The target is a lipocalin-like domain-containing protein from bacteria. Every structure and every binding outcome below comes from a structure prediction model; none has been measured in the laboratory.

Target sequence: MKHYALILVTFLVFSCSADPKTYIEHINGYWEIEEVTLHNGEKKAYNYNDTIDYFEINDSLNGFRKKLKPNFSGTFETSKDVENIKLVLENDSLNIYYTTPFSKWKETVLLATKEQLKIVNQNKHVYLYKRYQPLDLD
Starting binder, the first working design: ETKLQRLSRFLFVDFLRENGAFGPFPASPGPDEDPLAGRQSINPDEPKDEALRELLAEARVYTIRTLQERFGIPLEEILQ

This is the structural model for those sequences.
């Protein structure tokens, strides 16, 4: 019993061994939604999307998120809408605090690498993004 | 995903956008809203009506033609 409890704790620690500080290094840039997993386990795929997400976070862990439309000229169209962001390391997690003129809410980063960003919201929906690579249209 | 696949998806989406397949630019979400609220994604295997099915067929033709004519990609590579 003790050996199984030690093994179980070891697996849990290993499974949670990703350091949330390292996620901060990867959040910035362009992200395209790939899949949403609802709290009941149902999945929705996003393959042909009109918009992508852009994160810009400074060294003080403040910044913003915007939605962008890539276009044929190789640039991005945007709107006036923006969500201000504060990143906070707390309770061994990396949280994203969003602020707009009318709203404040929180999401948690589950994974951030060069190629993937995974975020969970307060309703337990999990958002999986892939890195958007700009196309060379010349 | 390869560079060709990314370019193909880009051209396909660009055609659909220019032909009104997507809604307006989404606003920022409210406190309980999905951050993807108002965002539209199209599933080409399950078009909701005949008009969209026809537009998807046009988008595919446009994509193939543009890959060939503008980007110089041979048809056999496109159709793999």
């Amino acid at each position: 019993m003790k050996h199984y409890a030690l093994i179980l704790v070891t697996f849990l620690v290993f499974s949670c061994s990703a350091d949330p500080k390292t996620y901060i290094e990867h959040i910035n840039g362009y992200w395209e939604i790939e899949e949403v997993t609802l709290h009941n386990g149902e999945k929705k795929a996003y393959n042909y999307n009109d918009t992508i997400d852009y994160f810009e976070i400074n060294d003080s862990l403040n910044g913003f998120r915007k939605k962008l439309k890539p276009n044929f000229s190789g640039t991005f169209e945007t709107s006036k809408d923006v969500e201000n962001i504060k990143l906070v390391l707390e309770n061994d997690s990396l949280n994203i605090y969003y602020t707009t003129p009318f709203s404040k809410w929180k999401e948690t980063v589950l994974l951030a690498t060069k190629e993937q960003l995974k975020i969970v919201n307060q309703n337990k929906h999990v958002y999986l993004y892939k890195r958007y690579q700009p196309l060379d249209l010349d | 995903e390869t560079k060709l696949q990314r370019l193909s998806r880009f051209l396909f989406v660009d055609f659909l956008r220019e032909n009104g397949a997507f809604g307006p630019f989404p606003a920022s979400p409210g406190p309980d809203e999905d951050p993807l609220a108002g965002r539209q994604s199209i599933n080409p295997d399950e078009p909701k009506d005949e008009a969209l099915r026809e537009l998807l067929a046009e988008a595919r033709v446009y994509t193939i033609r543009t890959l060939q004519e503008r980007f110089g990609i041979p048809l056999e590579e496109i159709l793999q």

## Step 1: P29N

In silico, P29N should not alter affinity for the target, so the working design stays as it is. Position 29 lies in the binder's long loop, where Pro29 rests against target Glu83 and Trp105. Asn29 only grazes Glu83, while the neighboring binder residue Pro31 picks up Trp105. That replacement contact may be why the small polar side chain costs nothing overall.

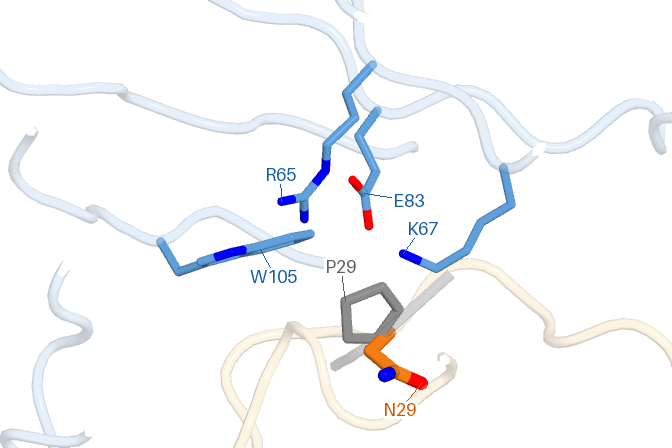
P29N in close-up, with target residues Arg65, Lys67, Glu83 and Trp105; the old side chain is gray, the new one orange and the target blue. In every panel, a dashed line is a polar contact in that particular model; the text follows the consensus of the predictions, so the two can differ.

## Step 2: D34F/R39K

D34F/R39K, set against the working design, is predicted to be equivalent, and it is not carried forward. Both positions are in the long loop. Asp34 hydrogen-bonds to target Tyr127 and lies against it; Phe34 instead covers target Lys67 and keeps a hydrogen bond to Tyr127 through its own backbone. Arg39 forms a salt bridge with target Asp53 and a hydrogen bond to Thr51, whereas Lys39 holds no lasting contact. The new packing by Phe34 may offset the lost polar contacts, but the pair was tried together, so neither swap can be judged alone.

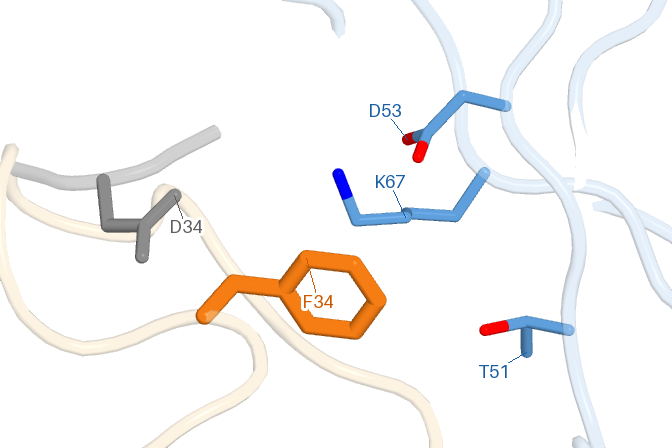
D34F, with the old binder laid onto the new pose, near target residues Thr51, Asp53 and Lys67.

## Step 3: I42L

With I42L in place, predicted binding to the target is about the same as for the working design, which is kept. Residue 42, also in the loop, pairs with target Tyr48 through a hydrogen bond between the two backbones. Leu42 keeps that bond. The two side chains are equally greasy and similar in size, which fits a neutral result here.

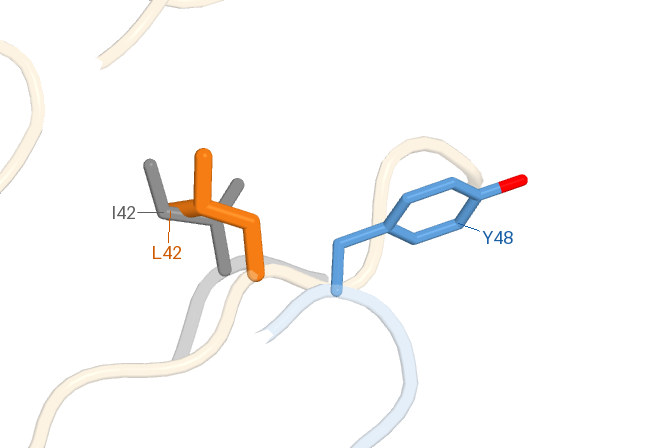
I42L in close-up beside target residue Tyr48.

## Step 4: A27N

Looking at A27N, the computed binding verdict is neutral, and the working design does not change. Ala27 sits in the loop and lightly touches target Lys67 and Asp81; Asn27 touches only Asp81. Nearby, binder Ser28 gains a backbone hydrogen bond to Asp81, while Arg39 loses its hydrogen bond to target Thr51. With so little contact at position 27 before or after, a small effect is unsurprising.

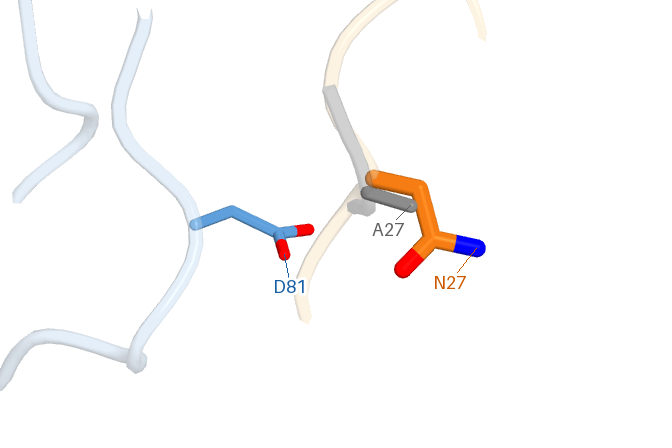
A27N in close-up beside target residue Asp81.

## Step 5: F22Y/P29D

For F22Y/P29D, the predicted effect on binding is favorable, and the double swap becomes the working design. Phe22, in the loop just after the first helix, lies against target Asp50. Tyr22 still does, adds contact with Asn49, and uses its side chain to hydrogen-bond to the backbone of Tyr48. Pro29 had rested on Glu83 and Trp105; Asp29 forms salt bridges with target Arg65 and Lys67, though it also sits near the like-charged Glu83. The added polar and charged contacts plausibly help, but this step cannot divide the gain between the two swaps.

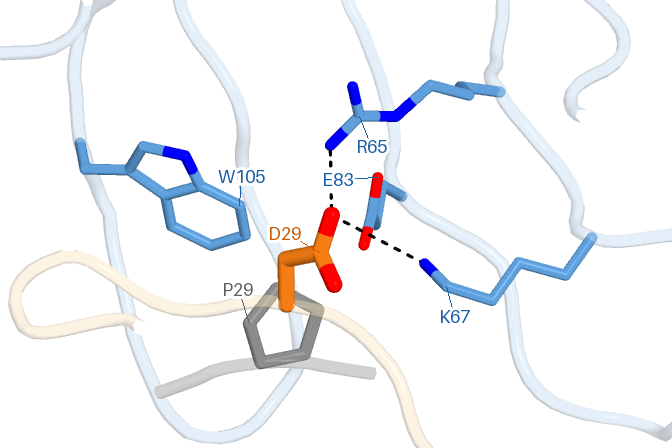
P29D in close-up, with target residues Arg65, Lys67, Glu83 and Trp105.

## Step 6: D29M

In silico, D29M should greatly lower affinity for the target, and the working design keeps Asp29. That aspartate pairs with target Arg65 and Lys67 and makes a backbone hydrogen bond to Glu83. For the Met29 variant the model settles on no placement it trusts, so there are no new contacts to compare. A likely factor is charge: methionine is uncharged and cannot replace the salt bridges to two basic residues.

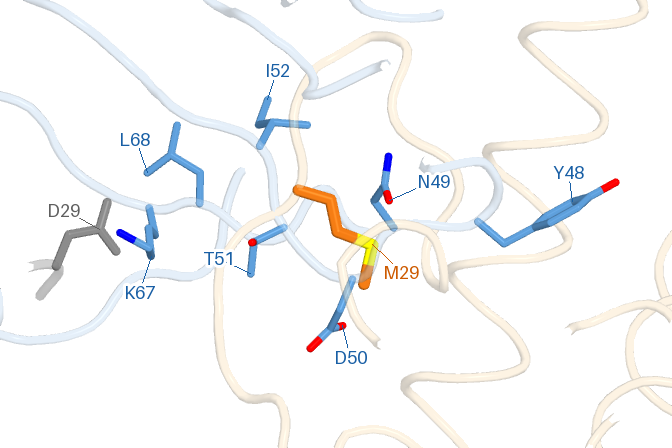
D29M, laid onto the earlier design's pose, near target residues Tyr48, Asn49, Asp50, Thr51, Ile52, Lys67 and Leu68.

## Step 7: L7K

L7K, set against the working design, is predicted to bind better, and it is carried forward. Residue 7 is in the first helix, at the edge of the interface near the target's C-terminal end. Leu7 only brushes target Leu135 and Leu137; Lys7 brushes Leu135 and Asp136. A positive charge near an acidic stretch of the target is a plausible benefit, although the modelled contact is slight and no salt bridge appears. Elsewhere, binder Phe25 gains contact with target Thr51 and Leu68, and Asp29 loses its salt bridge with Arg65.

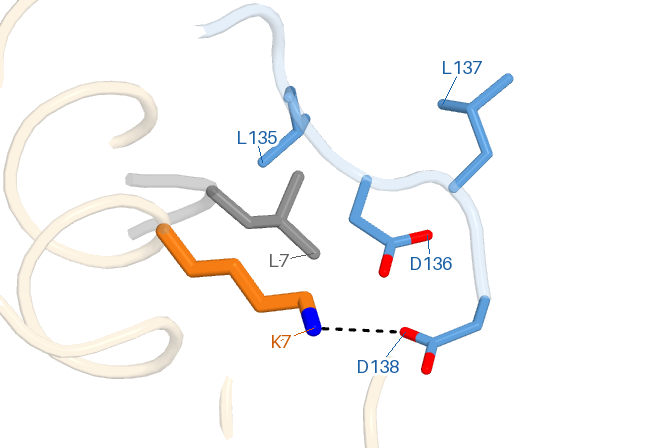
L7K in close-up, with target residues Leu135, Asp136, Leu137 and Asp138.

## Step 8: F25Y

With F25Y in place, predicted binding to the target is far weaker than for the working design, so Phe25 stays. This loop residue has one of the widest footprints in the interface, covering target Thr51, Lys67, Leu68, Lys69, Glu77, Thr78 and Ser79. Tyr25 gains a side-chain hydrogen bond to the backbone of Lys67 but gives up Leu68, Glu77 and Thr78. The added hydroxyl probably suits this packed site poorly, and one hydrogen bond does not appear to repay the lost contact.

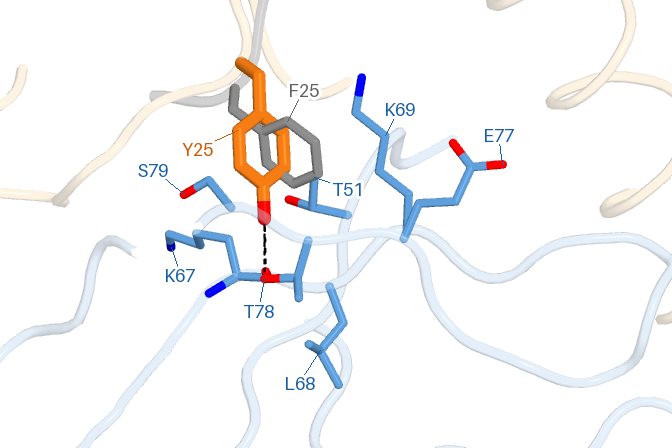
F25Y in close-up, with target residues Thr51, Lys67, Leu68, Lys69, Glu77, Thr78 and Ser79.

## Step 9: Q40I

Looking at Q40I, the computed binding verdict is strongly unfavorable, and the swap is dropped. Gln40, in the loop, shares a backbone-to-backbone hydrogen bond with target Asp50. Ile40 has no lasting contact with the target, and the whole pose shifts. Binder Arg39 regains a salt bridge with Asp53, but Asp32 loses its own with Arg65. A greasy, branched side chain may fit badly where the chain must stay close to a polar stretch of the target.

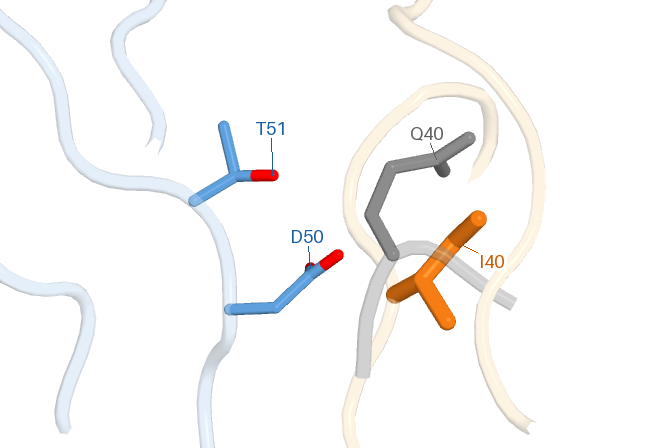
Q40I in close-up, with target residues Asp50 and Thr51.

## Step 10: T2S/K7L

For T2S/K7L, the predicted effect on binding is strongly unfavorable, and the working design keeps Thr2 and Lys7. Residue 2, near the binder's start, has no steady target contact with either side chain. At position 7, Lys7 brushes target Leu135 and Asp136, while Leu7 lies more firmly on Leu135. Losing the positive charge beside Asp136 could explain the drop, in keeping with Step 7, but the swaps were made together and the result does not strictly belong to either.

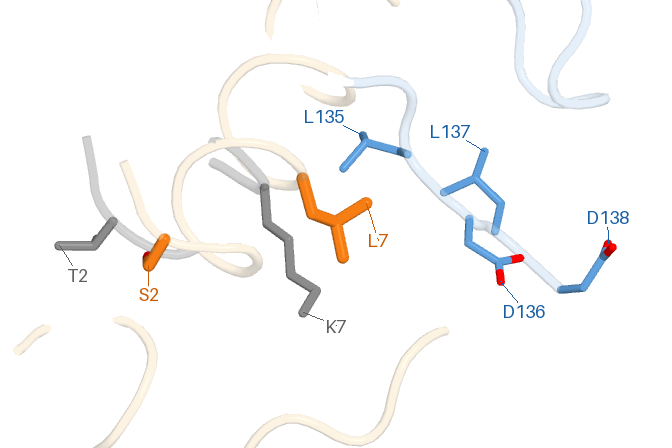
T2S/K7L in close-up, with target residues Leu135, Asp136, Leu137 and Asp138.

## Step 11: D29N/Q40I

In silico, D29N/Q40I should greatly lower affinity for the target, and neither swap is kept. In the current model Asp29 rests on target Phe102; Asn29 merely skims Thr100, Ser103 and Trp105. At position 40 the backbone hydrogen bond to Asp50 is lost again, and Ile40 only skims Tyr48. Since Q40I alone is already predicted to be very harmful, this result says little about D29N.

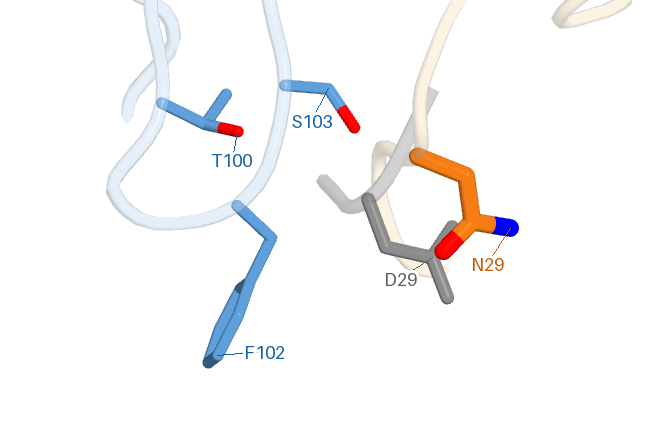
D29N in close-up, with target residues Thr100, Phe102 and Ser103.

## Step 12: D29N/P44E

D29N/P44E, set against the working design, is predicted to be far worse, and it is not carried forward. Asn29 moves off Phe102 and hydrogen-bonds to target Asp53 and Lys67, with a further backbone bond to Glu83. At position 44, late in the loop, Pro44 rests on target Tyr48; Glu44 does too and adds a hydrogen bond to it. Both positions gain contacts, so the local picture does not explain the loss, nor does it show which swap is responsible.

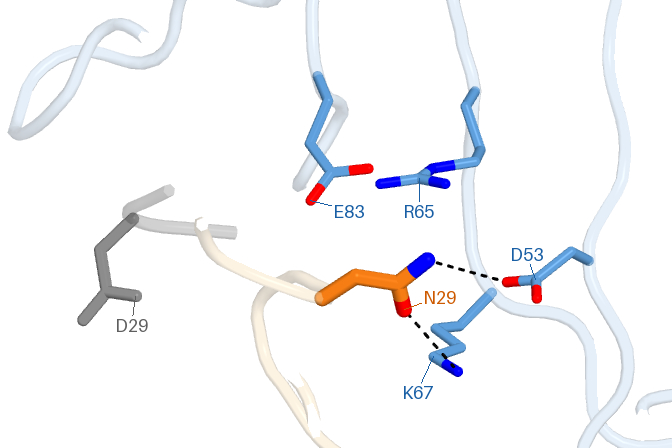
D29N, with the old binder laid onto the new pose, near target residues Asp53, Arg65, Lys67 and Glu83.

## Step 13: I42L

With I42L in place, predicted binding to the target is far weaker than for the working design, which keeps Ile42. The same swap was neutral on the starting design. Once more the backbone hydrogen bond to target Tyr48 survives. Away from the site, binder Phe25 loses Thr51 and Ser28 loses its contacts with Asp81, while Asp29 gains a salt bridge with Lys67. The contacts at position 42 give no clear reason for the change in outcome.

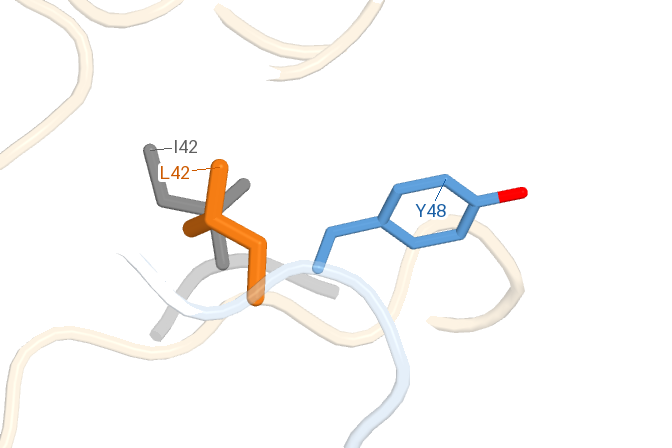
I42L in close-up beside target residue Tyr48, in the later working design.

## Step 14: F10W

Looking at F10W, the computed binding verdict is strongly unfavorable, and Phe10 is retained. This first-helix residue nestles among target Pro70, Asn71, Phe72 and Leu135. Trp10 keeps Pro70 and Leu135 but trades Asn71 and Phe72 for Asp50, Ile52 and Tyr132. Tyr22 also loses its packing on Tyr48, and Phe25 its contact with Thr51. The larger ring system is probably too big to be taken in without disturbing its surroundings.

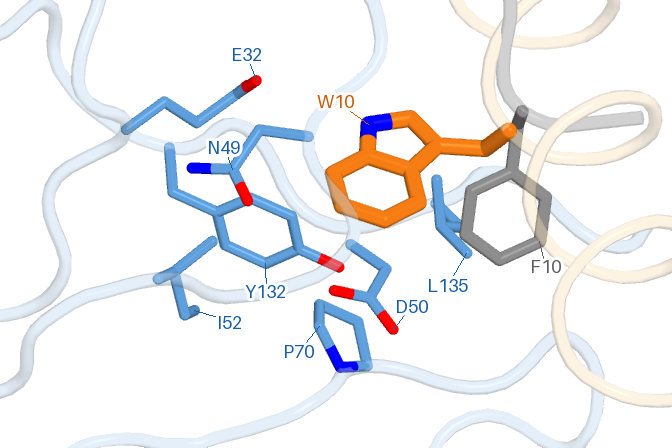
F10W in close-up, with target residues Glu32, Asn49, Asp50, Ile52, Pro70, Tyr132 and Leu135.

## Step 15: Y22F/D32H

For Y22F/D32H, the predicted effect on binding is strongly unfavorable, and the working design is unchanged. Phe22 still lies against target Tyr48, Asn49 and Asp50 but lacks the hydrogen bond to the backbone of Tyr48. Asp32, in the loop, forms salt bridges with target Arg65 and Lys67; His32 only skims Lys67 and Tyr127. Histidine offers no negative charge to these basic residues, a plausible part of the loss, though the two swaps are not separated here.

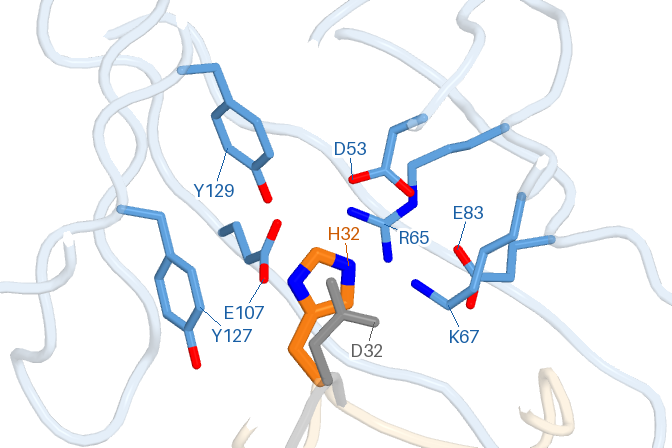
D32H in close-up, with target residues Asp53, Arg65, Lys67, Glu83, Glu107, Tyr127 and Tyr129.

## Step 16: P35I/L36D

In silico, P35I/L36D should not alter affinity for the target, and the working design stands. In the loop, Pro35 and Leu36 both lie against target Tyr46. Ile35 keeps that contact and adds Ile33; Asp36 keeps it too, adding a hydrogen bond to Tyr46 and a salt bridge with Lys44. Binder Asp34, however, loses the same two polar contacts. One acid seems to take over from the other, which would fit the lack of net change.

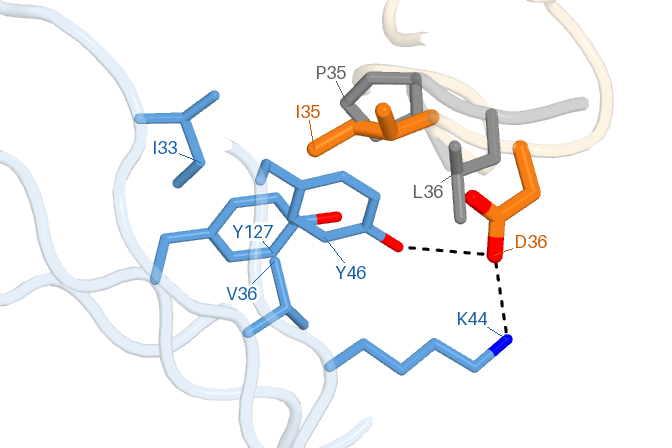
P35I/L36D in close-up, with target residues Ile33, Val36, Lys44, Tyr46 and Tyr127.

## Step 17: Y22F

Y22F, set against the working design, is predicted to be far worse, and Tyr22 stays. Tested alone, the swap removes only a hydroxyl. Phe22 still packs against target Tyr48 and Asp50, but the side-chain hydrogen bond to the backbone of Tyr48 is gone. That lost bond is the simplest explanation, although Phe25 and Ser28 also lose contacts nearby.

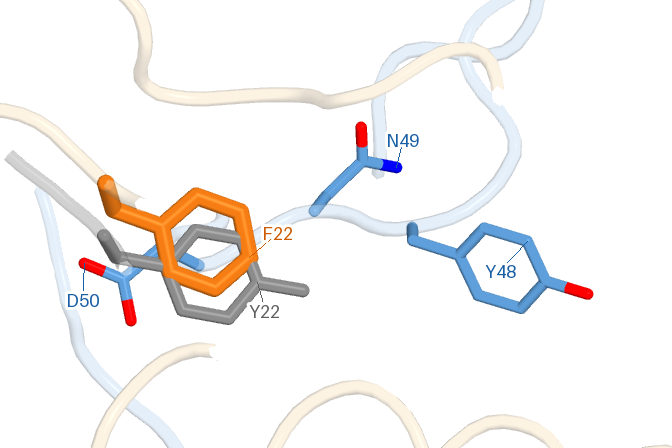
Y22F in close-up, with target residues Tyr48, Asn49 and Asp50.

## Step 18: F12Y

With F12Y in place, predicted binding to the target is far weaker than for the working design, so Phe12 remains. Phe12, in the first helix, lies against target Tyr48, and so does Tyr12. The new hydroxyl finds no polar partner on the target, so it may simply be a burden at a greasy contact.

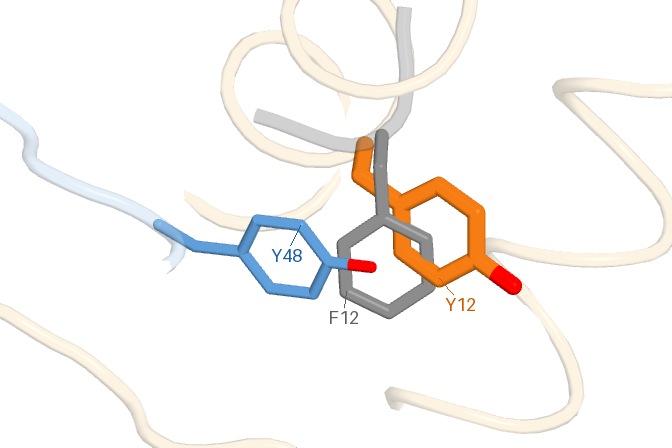
F12Y in close-up beside target residue Tyr48.

## Step 19: G30V

Looking at G30V, the computed binding verdict is strongly unfavorable, and Gly30 is kept. This loop residue skims target Glu83, Ser103 and Trp105. With Val30 the model reaches no placement it trusts, so the new contacts cannot be read. A bulky, branched side chain in place of none at all may not fit here.

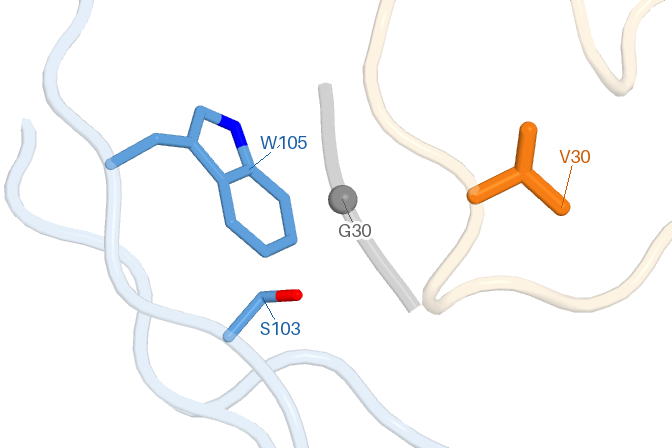
G30V in close-up, with target residues Ser103 and Trp105.

## The final design

The best design is the one reached at Step 7, which carries L7K, F22Y and P29D. It is predicted to bind far better than the starting design.

Final binder: ETKLQRKSRFLFVDFLRENGAYGPFPASDGPDEDPLAGRQSINPDEPKDEALRELLAEARVYTIRTLQERFGIPLEEILQ

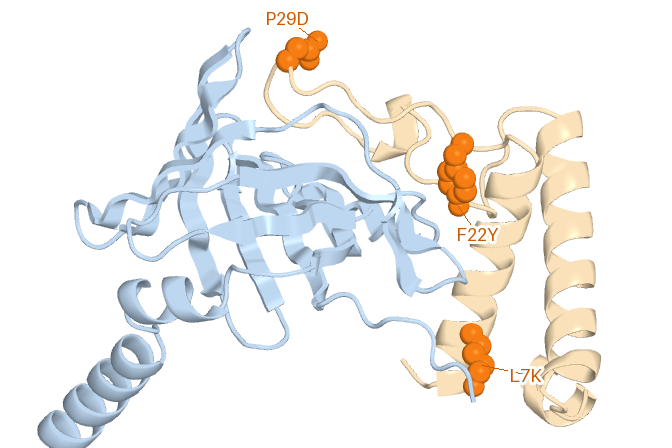
The whole final complex, with the target in pale blue, the binder in pale orange and the side chains that differ from the start as orange spheres.

## What this target wants from a binder

The predictions favor flat, greasy aromatics at three positions: Phe10 against Pro70, Phe72 and Leu135; Phe12 against Tyr48; and Phe25 across Lys67 to Lys69 and Glu77 to Ser79. A larger ring at 10, or an added hydroxyl at 12 or 25, is expected to cost a great deal. Position 22 is the reverse: it wants tyrosine, whose side chain reaches the backbone of Tyr48.

Charge should oppose charge. Lysine is favored at 7, near Asp136, though its reversal was tested only alongside T2S. Aspartate is favored at 29 and methionine is not. Asparagine there was neutral in place of the original proline, and was later tried only in combinations. Asp29's modelled partners also vary, so its exact role is uncertain. Asp32 pairs with Arg65 and Lys67, but its replacement was never isolated. Arg9 with Glu32, Arg17 with Asp50 and Glu1 with Lys130 follow the same logic, untested by any swap.

In the loop, the predictions favor keeping Gln40 and Gly30 and avoiding branched, greasy replacements there. Ile42 is best left alone, since leucine was neutral early but harmful later. Positions 27, 35 and 36 look more forgiving, the last two on the evidence of one joint swap. Whether any of these designs truly binds remains unknown.